# Side chains at the interface of a Pyrobaculum protein and a minibinder

The target was a dinitrogenase iron-molybdenum cofactor biosynthesis domain-containing protein from Pyrobaculum.

Target sequence: MRILVPVEKPMGLESPISEEFGEAPYFAIVTDGGVQILTNEEVMRSFRHKWEAIVALKPDVVITKEIGRPAYQALRSRGVRIYLAEGATLKEVLEKLRRGELEEFPPELVHEPRHRH

Starting sequence of the 74-residue minibinder: PSLPERRARFVARKEALARAFARRARAAPRSEHRRIFEEYLGAVQALARRLGLAEHIEFDPEILFFLFEEDLKR

Computed backbone of the complex, before any changes:
């Protein structure tokens, strides 16, 4: 299982959850091999669209406070589970996921991105 | 090797370790799963050290055990 979480600072499990997804400064990638924090630049590389870069990470689970429609549709069409982030830190949201306490991201909260990249 | 190359090597080798230890865990009683996981975690941590990635990867045994067990359900 690969879990992707947008984070505001590279502080491992204490990383604050980002208010943004595509424009998050960092992304946490969590597997049974540990927690790795990548910069937005490391993830986006030379991909034309942000959603392409996110899909290329091949997440099984995304935990986020917001998401644009292109990324949402691309992830959902691939069977990715998207949860609404409830918690201040990466550790808190991962513990809630473990306990089954996160709700799926509500489709009505999905937005059209303001920046078309 | 560059940091991106070392990360890619880590992912590939970690996946191989995960498959081998998952086969062992599936063939063992549930009471052995924690012990098998601890051996797995030790191997993954050693791999991270060999690739110079110890400062770039954080290990939380309880979260990692949860993910290890989730993959056994597949």
């Amino acid at each position: 299982m690969r879990i992707l979480v947008p984070v505001e600072k590279p502080m491992g499990l204490e990383s604050p959850i980002s208010e943004e997804f595509g424009e998050a400064p960092y992304f946490a990638i969590v597997t049974d091999g540990g927690v790795q924090i990548l910069t937005n630049e490391e993830v986006m590389r030379s991909f034309r669209h942000k959603w392409e870069a996110i899909v290329a990470l091949k997440p099984d689970v995304v935990i986020t406070k917001e998401i644009g429609r292109p990324a949402y549709q691309a992830l959902r069409s691939r069977g990715v589970r998207i949860y609404l982030a409830e918690g201040a830190t990466l550790k808190e949201v991962l513990e809630k996921l473990r306990r089954g306490e996160l709700e799926e991201f509500p489709p009505e909260l999905v937005h059209e991105p303001r920046h078309r990249h | 090797p560059s940091l991106p190359e070392r990360r890619a090597r880590f992912v590939a080798r970690k996946e191989a370790l995960a498959r081998a230890f998952a086969r062992r865990a599936r063939a063992a009683p549930r009471s052995e799963h924690r012990r098998i996981f601890e051996e797995y975690l030790g191997a993954v941590q050693a791999l991270a050290r060999r690739l110079g990635l110890a400062e770039h990867i954080e290990f939380d045994p309880e979260i990692l055990f949860f993910l290890f067990e989730e993959d056994l359900k597949r």

All structures here were modeled, and the effects on binding are estimates from those models that no experiment has tested.

## Around the target's D32 loop

The first trial, D71→W in the binder's third helix, was predicted to be very harmful. The aspartate had made a hydrogen bond to the backbone of target M1, despite lying near the like charge of target D32. Tryptophan lost that bond and only grazed D32, while binder Y40 lost its bond to the D32 backbone. Any relief from charge repulsion was apparently outweighed, and the starting sequence remained the working design.

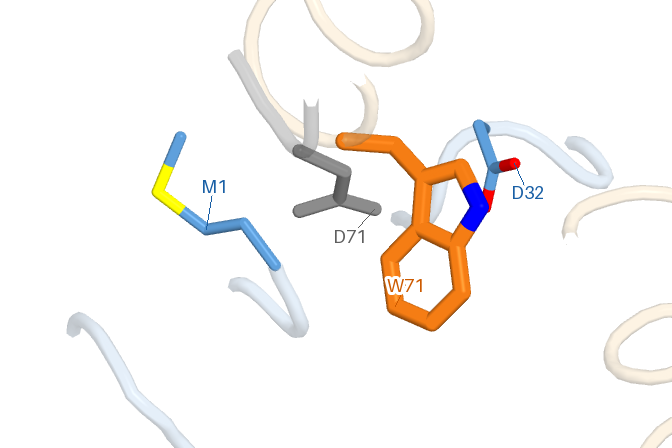
D71→W, with the old side chain in gray, the new one in orange and target residues M1 and D32 in blue. These views use one predicted model apiece and draw its polar contacts as dashes; the description keeps to bonds found in a majority of the models.

K14→N, in the first helix, was predicted to be harmful and was not kept. Lysine had formed a salt bridge with target D32 and rested against G33, whereas asparagine made only glancing contact with target T31, D32 and G33. Being shorter and neutral, it probably lacked the reach to engage the aspartate and could offer no opposite charge.

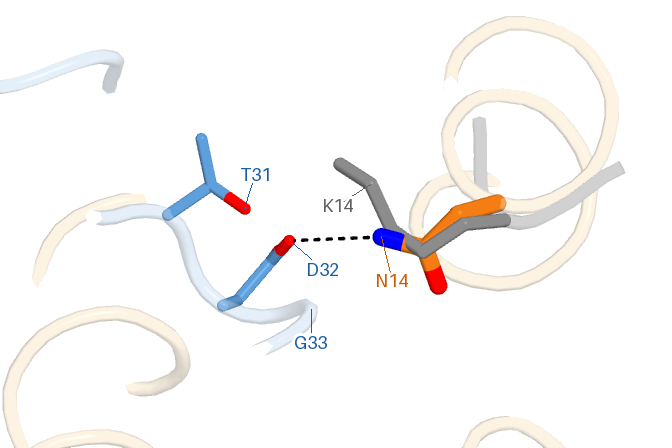
K14→N beside target residues T31, D32 and G33.

In the loop between the binder's second and third helices, I57→V was predicted to be very harmful. Isoleucine had leaned on target G34 and Q36, but valine merely brushed G33, and it was dropped. The two side chains differ by a single carbon, which suggests that this position needed its full length to meet the target.

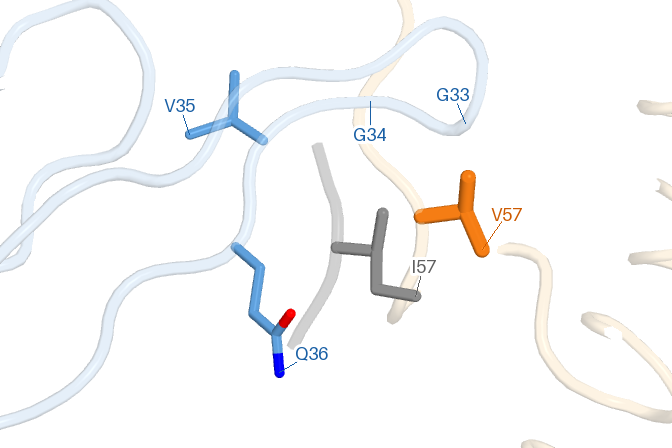
I57→V with target residues G33, G34, V35 and Q36.

The prediction for F10→R, in the first helix, was also very harmful. The phenylalanine ring had lain against target G33, and with arginine the complex could not be modeled reliably, leaving no new contacts to interpret. Glycine leaves its backbone accessible, and a flat ring may cover such a surface better than a flexible, charged chain. Binder F10 stayed.

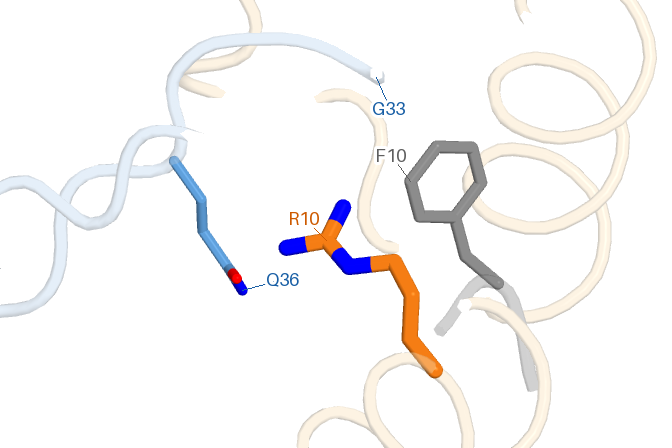
F10→R near target residues G33 and Q36.

L64→K, in the third helix, was rejected as very harmful in the prediction. Leucine had fitted against target D32 and G34, while the lysine variant had no dependable placement on the target. A positive charge near D32 might look attractive, but one plausible cost is that lysine would have to shed water to occupy the leucine's space.

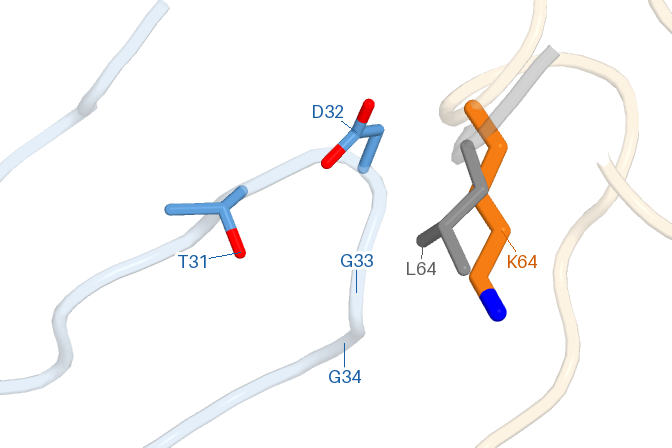
L64→K alongside target residues T31 through G34.

## The third helix and the edge of the first

L67→I, also in the third helix, was predicted to be helpful and entered the working design. Both side chains touched target M1, I3, V30, T31 and D32, a partly hydrophobic patch, and nearby binder D71 gained close contact with M1. Isoleucine branches nearer the backbone than leucine and may have seated the helix better, although the unchanged partners at position 67 do not explain the gain.

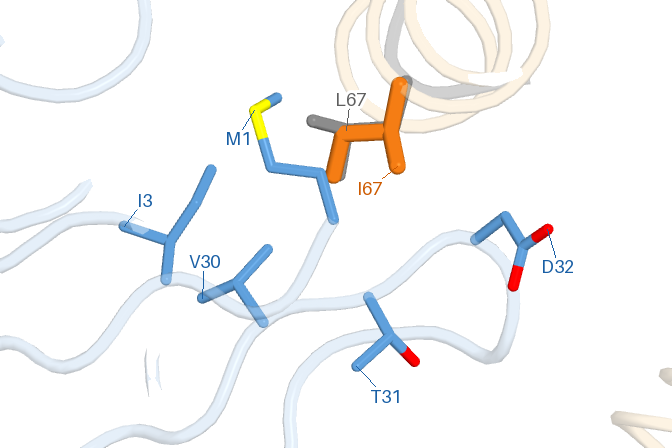
L67→I among target residues M1, I3, V30, T31 and D32.

One position along, F66→W was predicted to be helpful too. In the working design, phenylalanine touched target M1, L97 and R98. Tryptophan kept these and reached I3, so its larger ring probably covered more nonpolar surface.

Other contacts shifted with it. Binder R7 gained a salt bridge to target E42, binder I63 exchanged target E95 for L13, and binder I67 lost touch with target I3. The benefit may therefore have extended beyond the ring itself. W66 was carried forward with I67.

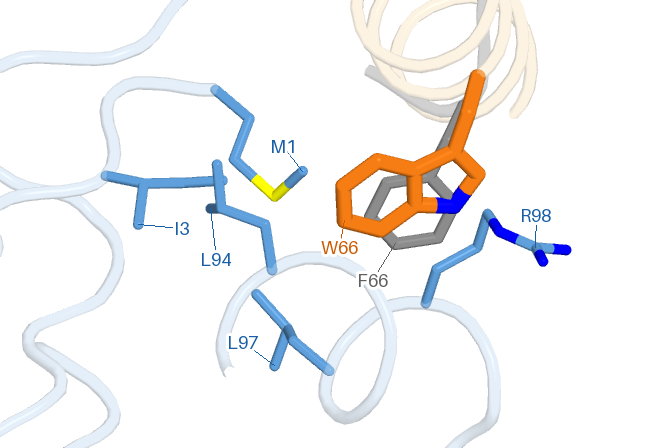
F66→W with target residues M1, I3, L94, L97 and R98.

Back in the first helix, V11→T was predicted to be helpful and joined the working design. Valine had only skimmed target R2 and Q36, and threonine made similarly faint contact with R2 alone. These contacts offer no clear explanation. Threonine is close to valine in size, and its hydroxyl may simply suit the edge of an interface, where water is near.

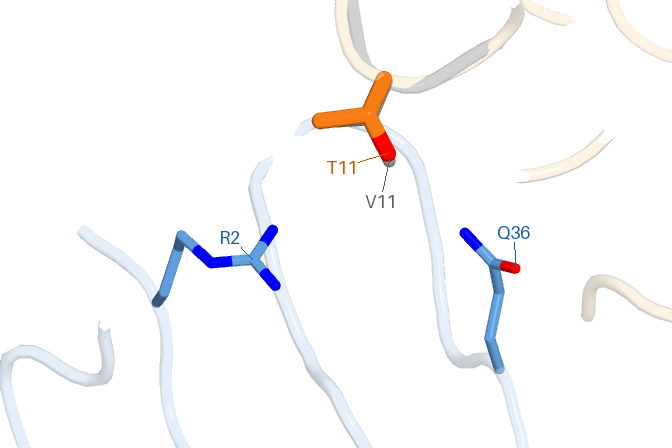
V11→T near target residues R2 and Q36.

I63→F, in the third helix, was predicted to be harmful. Isoleucine had sat against target L13 and L94. Phenylalanine kept L94, left L13 and reached I3, V30 and R98, while binder F59 picked up target G34. However, binder W66 lost target I3 and binder I67 lost target V30. The ring seems to have competed for surface that its neighbors already covered, and I63 was retained.

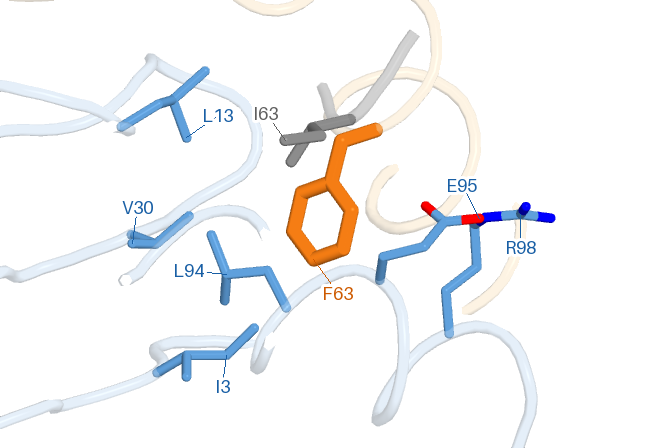
I63→F amid target residues I3, L13, V30, L94, E95 and R98.

The substitution I67→T was predicted to be very harmful. Threonine still touched target M1 and D32 and added a hydrogen bond to the D32 backbone, but it gave up isoleucine's contacts with V30 and T31. New contacts from binder F10, E58 and F59 did not compensate. Nonpolar bulk appeared to matter more here than an extra hydrogen bond, and the working design kept isoleucine.

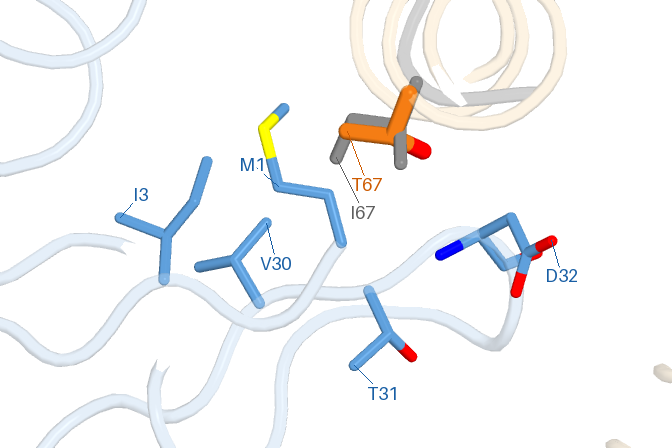
I67→T facing target residues M1, I3, V30, T31 and D32.

## Side chains facing target D32 and G33

K14→Q was predicted to be harmless, leaving the design about level. Glutamine replaced lysine's salt bridge to target D32 with a hydrogen bond and stayed against G33. Among the shifts elsewhere, binder Y40 lost its bond to the D32 backbone without an evident net cost. Set beside the shorter asparagine, tried on the starting design, this suggests that reaching D32 mattered more than carrying a charge. With no advantage to glutamine, K14 remained.

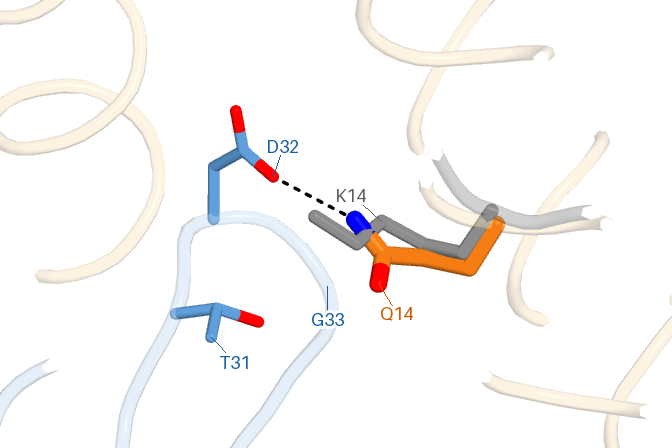
K14→Q next to target residues T31, D32 and G33.

In the binder's loop, F59→L was predicted to be very harmful and was set aside. Phenylalanine had rested on target G33, while leucine scarcely met G34. The losses spread: binder R7 and Y40 gave up hydrogen bonds to target Q36 and the D32 backbone, respectively, and binder I57 came away from G34. Binder D60 also moved near the like charge of target E95. The ring may have braced the loop and so positioned other parts of the interface.

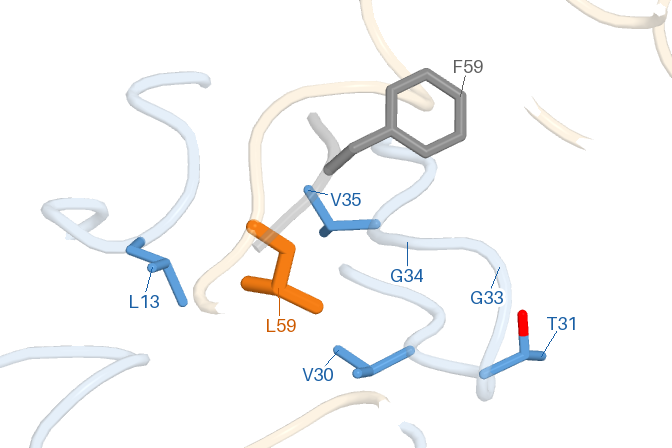
F59→L with target residues L13, V30, T31, G33, G34 and V35.

For Y40→R, in the second helix, the predicted effect was very harmful. Tyrosine had pressed against target D32 and hydrogen-bonded to both its side chain and its backbone. Arginine preserved the close contact and backbone bond and formed a salt bridge, while binder F59 slid from target G33 to G34. These contacts do not account for so large a penalty. Perhaps the rigid ring supplied a shape that arginine could not, and Y40 was kept.

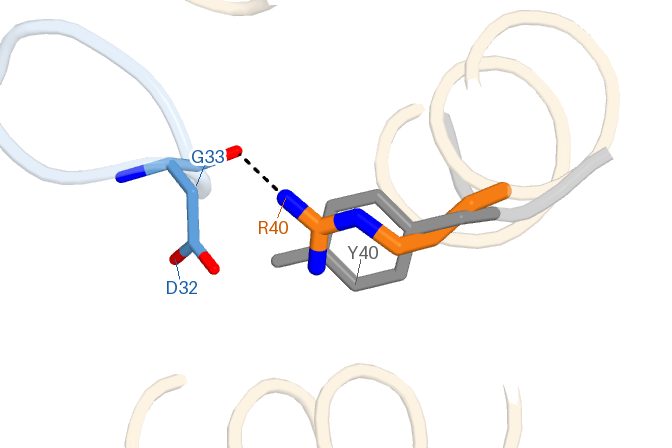
Y40→R beside target residues D32 and G33.

## Along the first and third helices

R7→K, in the first helix, was predicted to be very harmful and was discarded. Arginine had hydrogen-bonded to target Q36, lain against L38 and formed a salt bridge with E42. Lysine retained only the salt bridge, and binder Y40 lost its bond to the target D32 backbone. Charge alone seemed insufficient, probably because arginine's broad, flat tip can engage several partners at once.

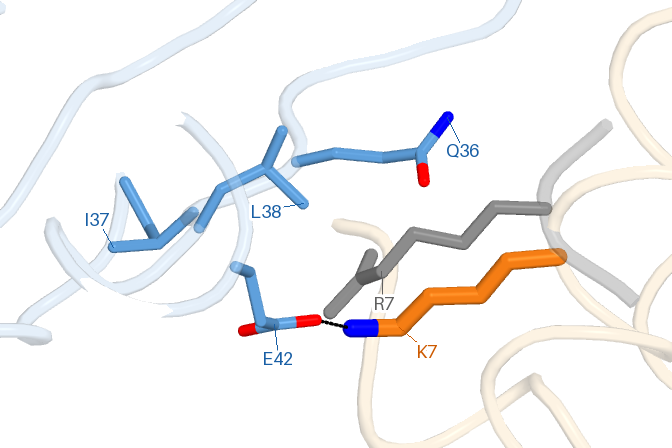
R7→K with target residues Q36, I37, L38 and E42.

I67→A was likewise predicted to be very harmful. Alanine stayed in touch with target D32 but lost M1, V30 and T31, and the bond from binder Y40 to the D32 backbone disappeared again. Alanine generally favors helices, yet its methyl group probably left this patch underfilled. That reading agrees with the threonine result, and I67 held its place.

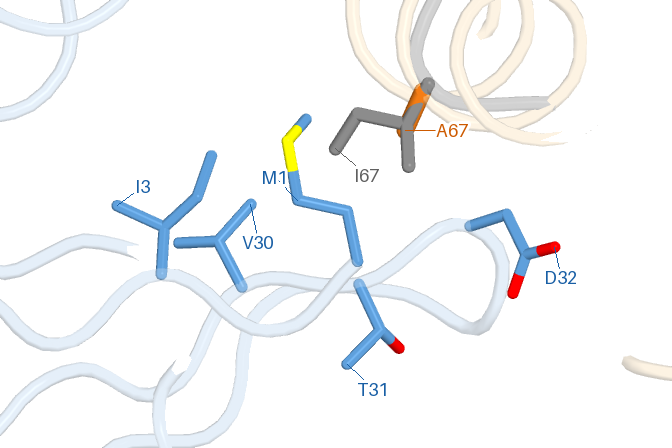
I67→A among target residues M1, I3, V30, T31 and D32.

L64→P was predicted to be harmful, so leucine stayed. Proline kept leucine's contact with target D32 but not with G34. Binder K14 also parted from target G33, binder I63 from target L13, and binder Y40 lost its bond to the target D32 backbone. Proline has less reach and restricts the backbone, so it may have altered how the beginning of the third helix sat.

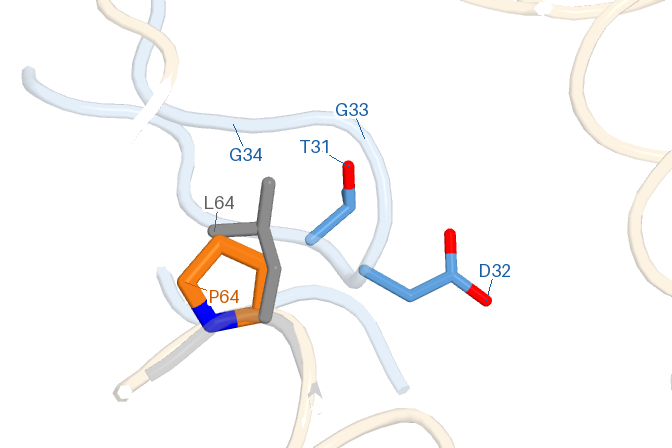
L64→P alongside target residues T31 through G34.

Near the start of the first helix, P4→E was predicted to be harmless, with no clear change either way. Proline had no consistent contact with the target, whereas glutamate lay against target R45 and formed a salt bridge with it. Exposed charge pairs often add little because water competes for both partners, which may have been the case here. The substitution was not carried forward.

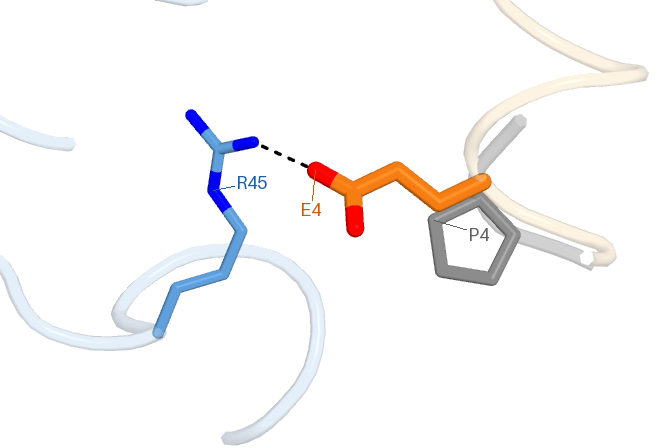
P4→E near target residue R45.

R7→L was predicted to be very harmful and was not adopted. Leucine only grazed target Q36, losing arginine's hydrogen bond there along with its contacts to L38 and E42. Binder V44 and I57 also separated from target G33 and Q36, respectively. Together with the lysine trial, this suggests that neither a nonpolar chain nor a positive charge could replace arginine's combination of reach and hydrogen bonding.

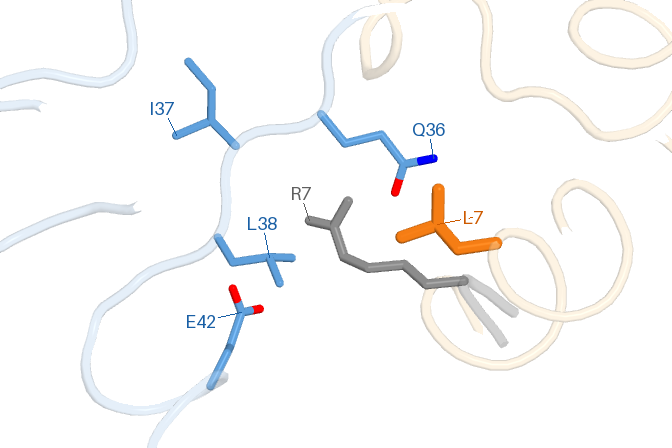
R7→L facing target residues Q36, I37, L38 and E42.

## The interface as a whole

The best design carried V11→T/F66→W/L67→I. It was predicted to be far better than the starting design, and its interface was modeled with confidence.

Final sequence: PSLPERRARFTARKEALARAFARRARAAPRSEHRRIFEEYLGAVQALARRLGLAEHIEFDPEILFWIFEEDLKR

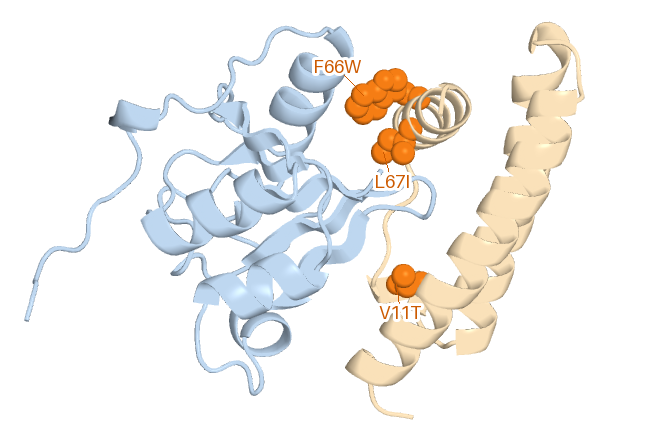
The whole final complex, with the target in pale blue, the binder in pale orange and the side chains that differ from the start as orange spheres.

The predictions favored a binder that closely surrounds the target's D32–G34 loop. That meant tyrosine at binder position 40 and a long polar side chain, lysine or glutamine, at 14 to engage D32, supported by aromatic F10 and F59 and aliphatic I57 and L64. Arginine was preferred at binder position 7, where it spanned target Q36, L38 and E42, and aspartate at 71, where it bonded to the backbone of target M1. Binder E58 also paired its backbone with that of target V35, though this position was never varied.

Against the nonpolar surface around target M1, I3, V30, L94 and L97, the predictions favored side chains sized to fit together: tryptophan at binder position 66, with isoleucines at 63 and 67. At the rim, threonine was preferred to valine at 11, while a salt bridge from position 4 made little difference.

The models argued against shortening the side chains at binder positions 7, 14, 57, 59 or 67, placing a bulky ring at 63 or 71, introducing proline at 64, and adding positive charge at 10, 40 or 64. Even beside the target's acidic D32, a close fit appeared to count for more than an opposite charge.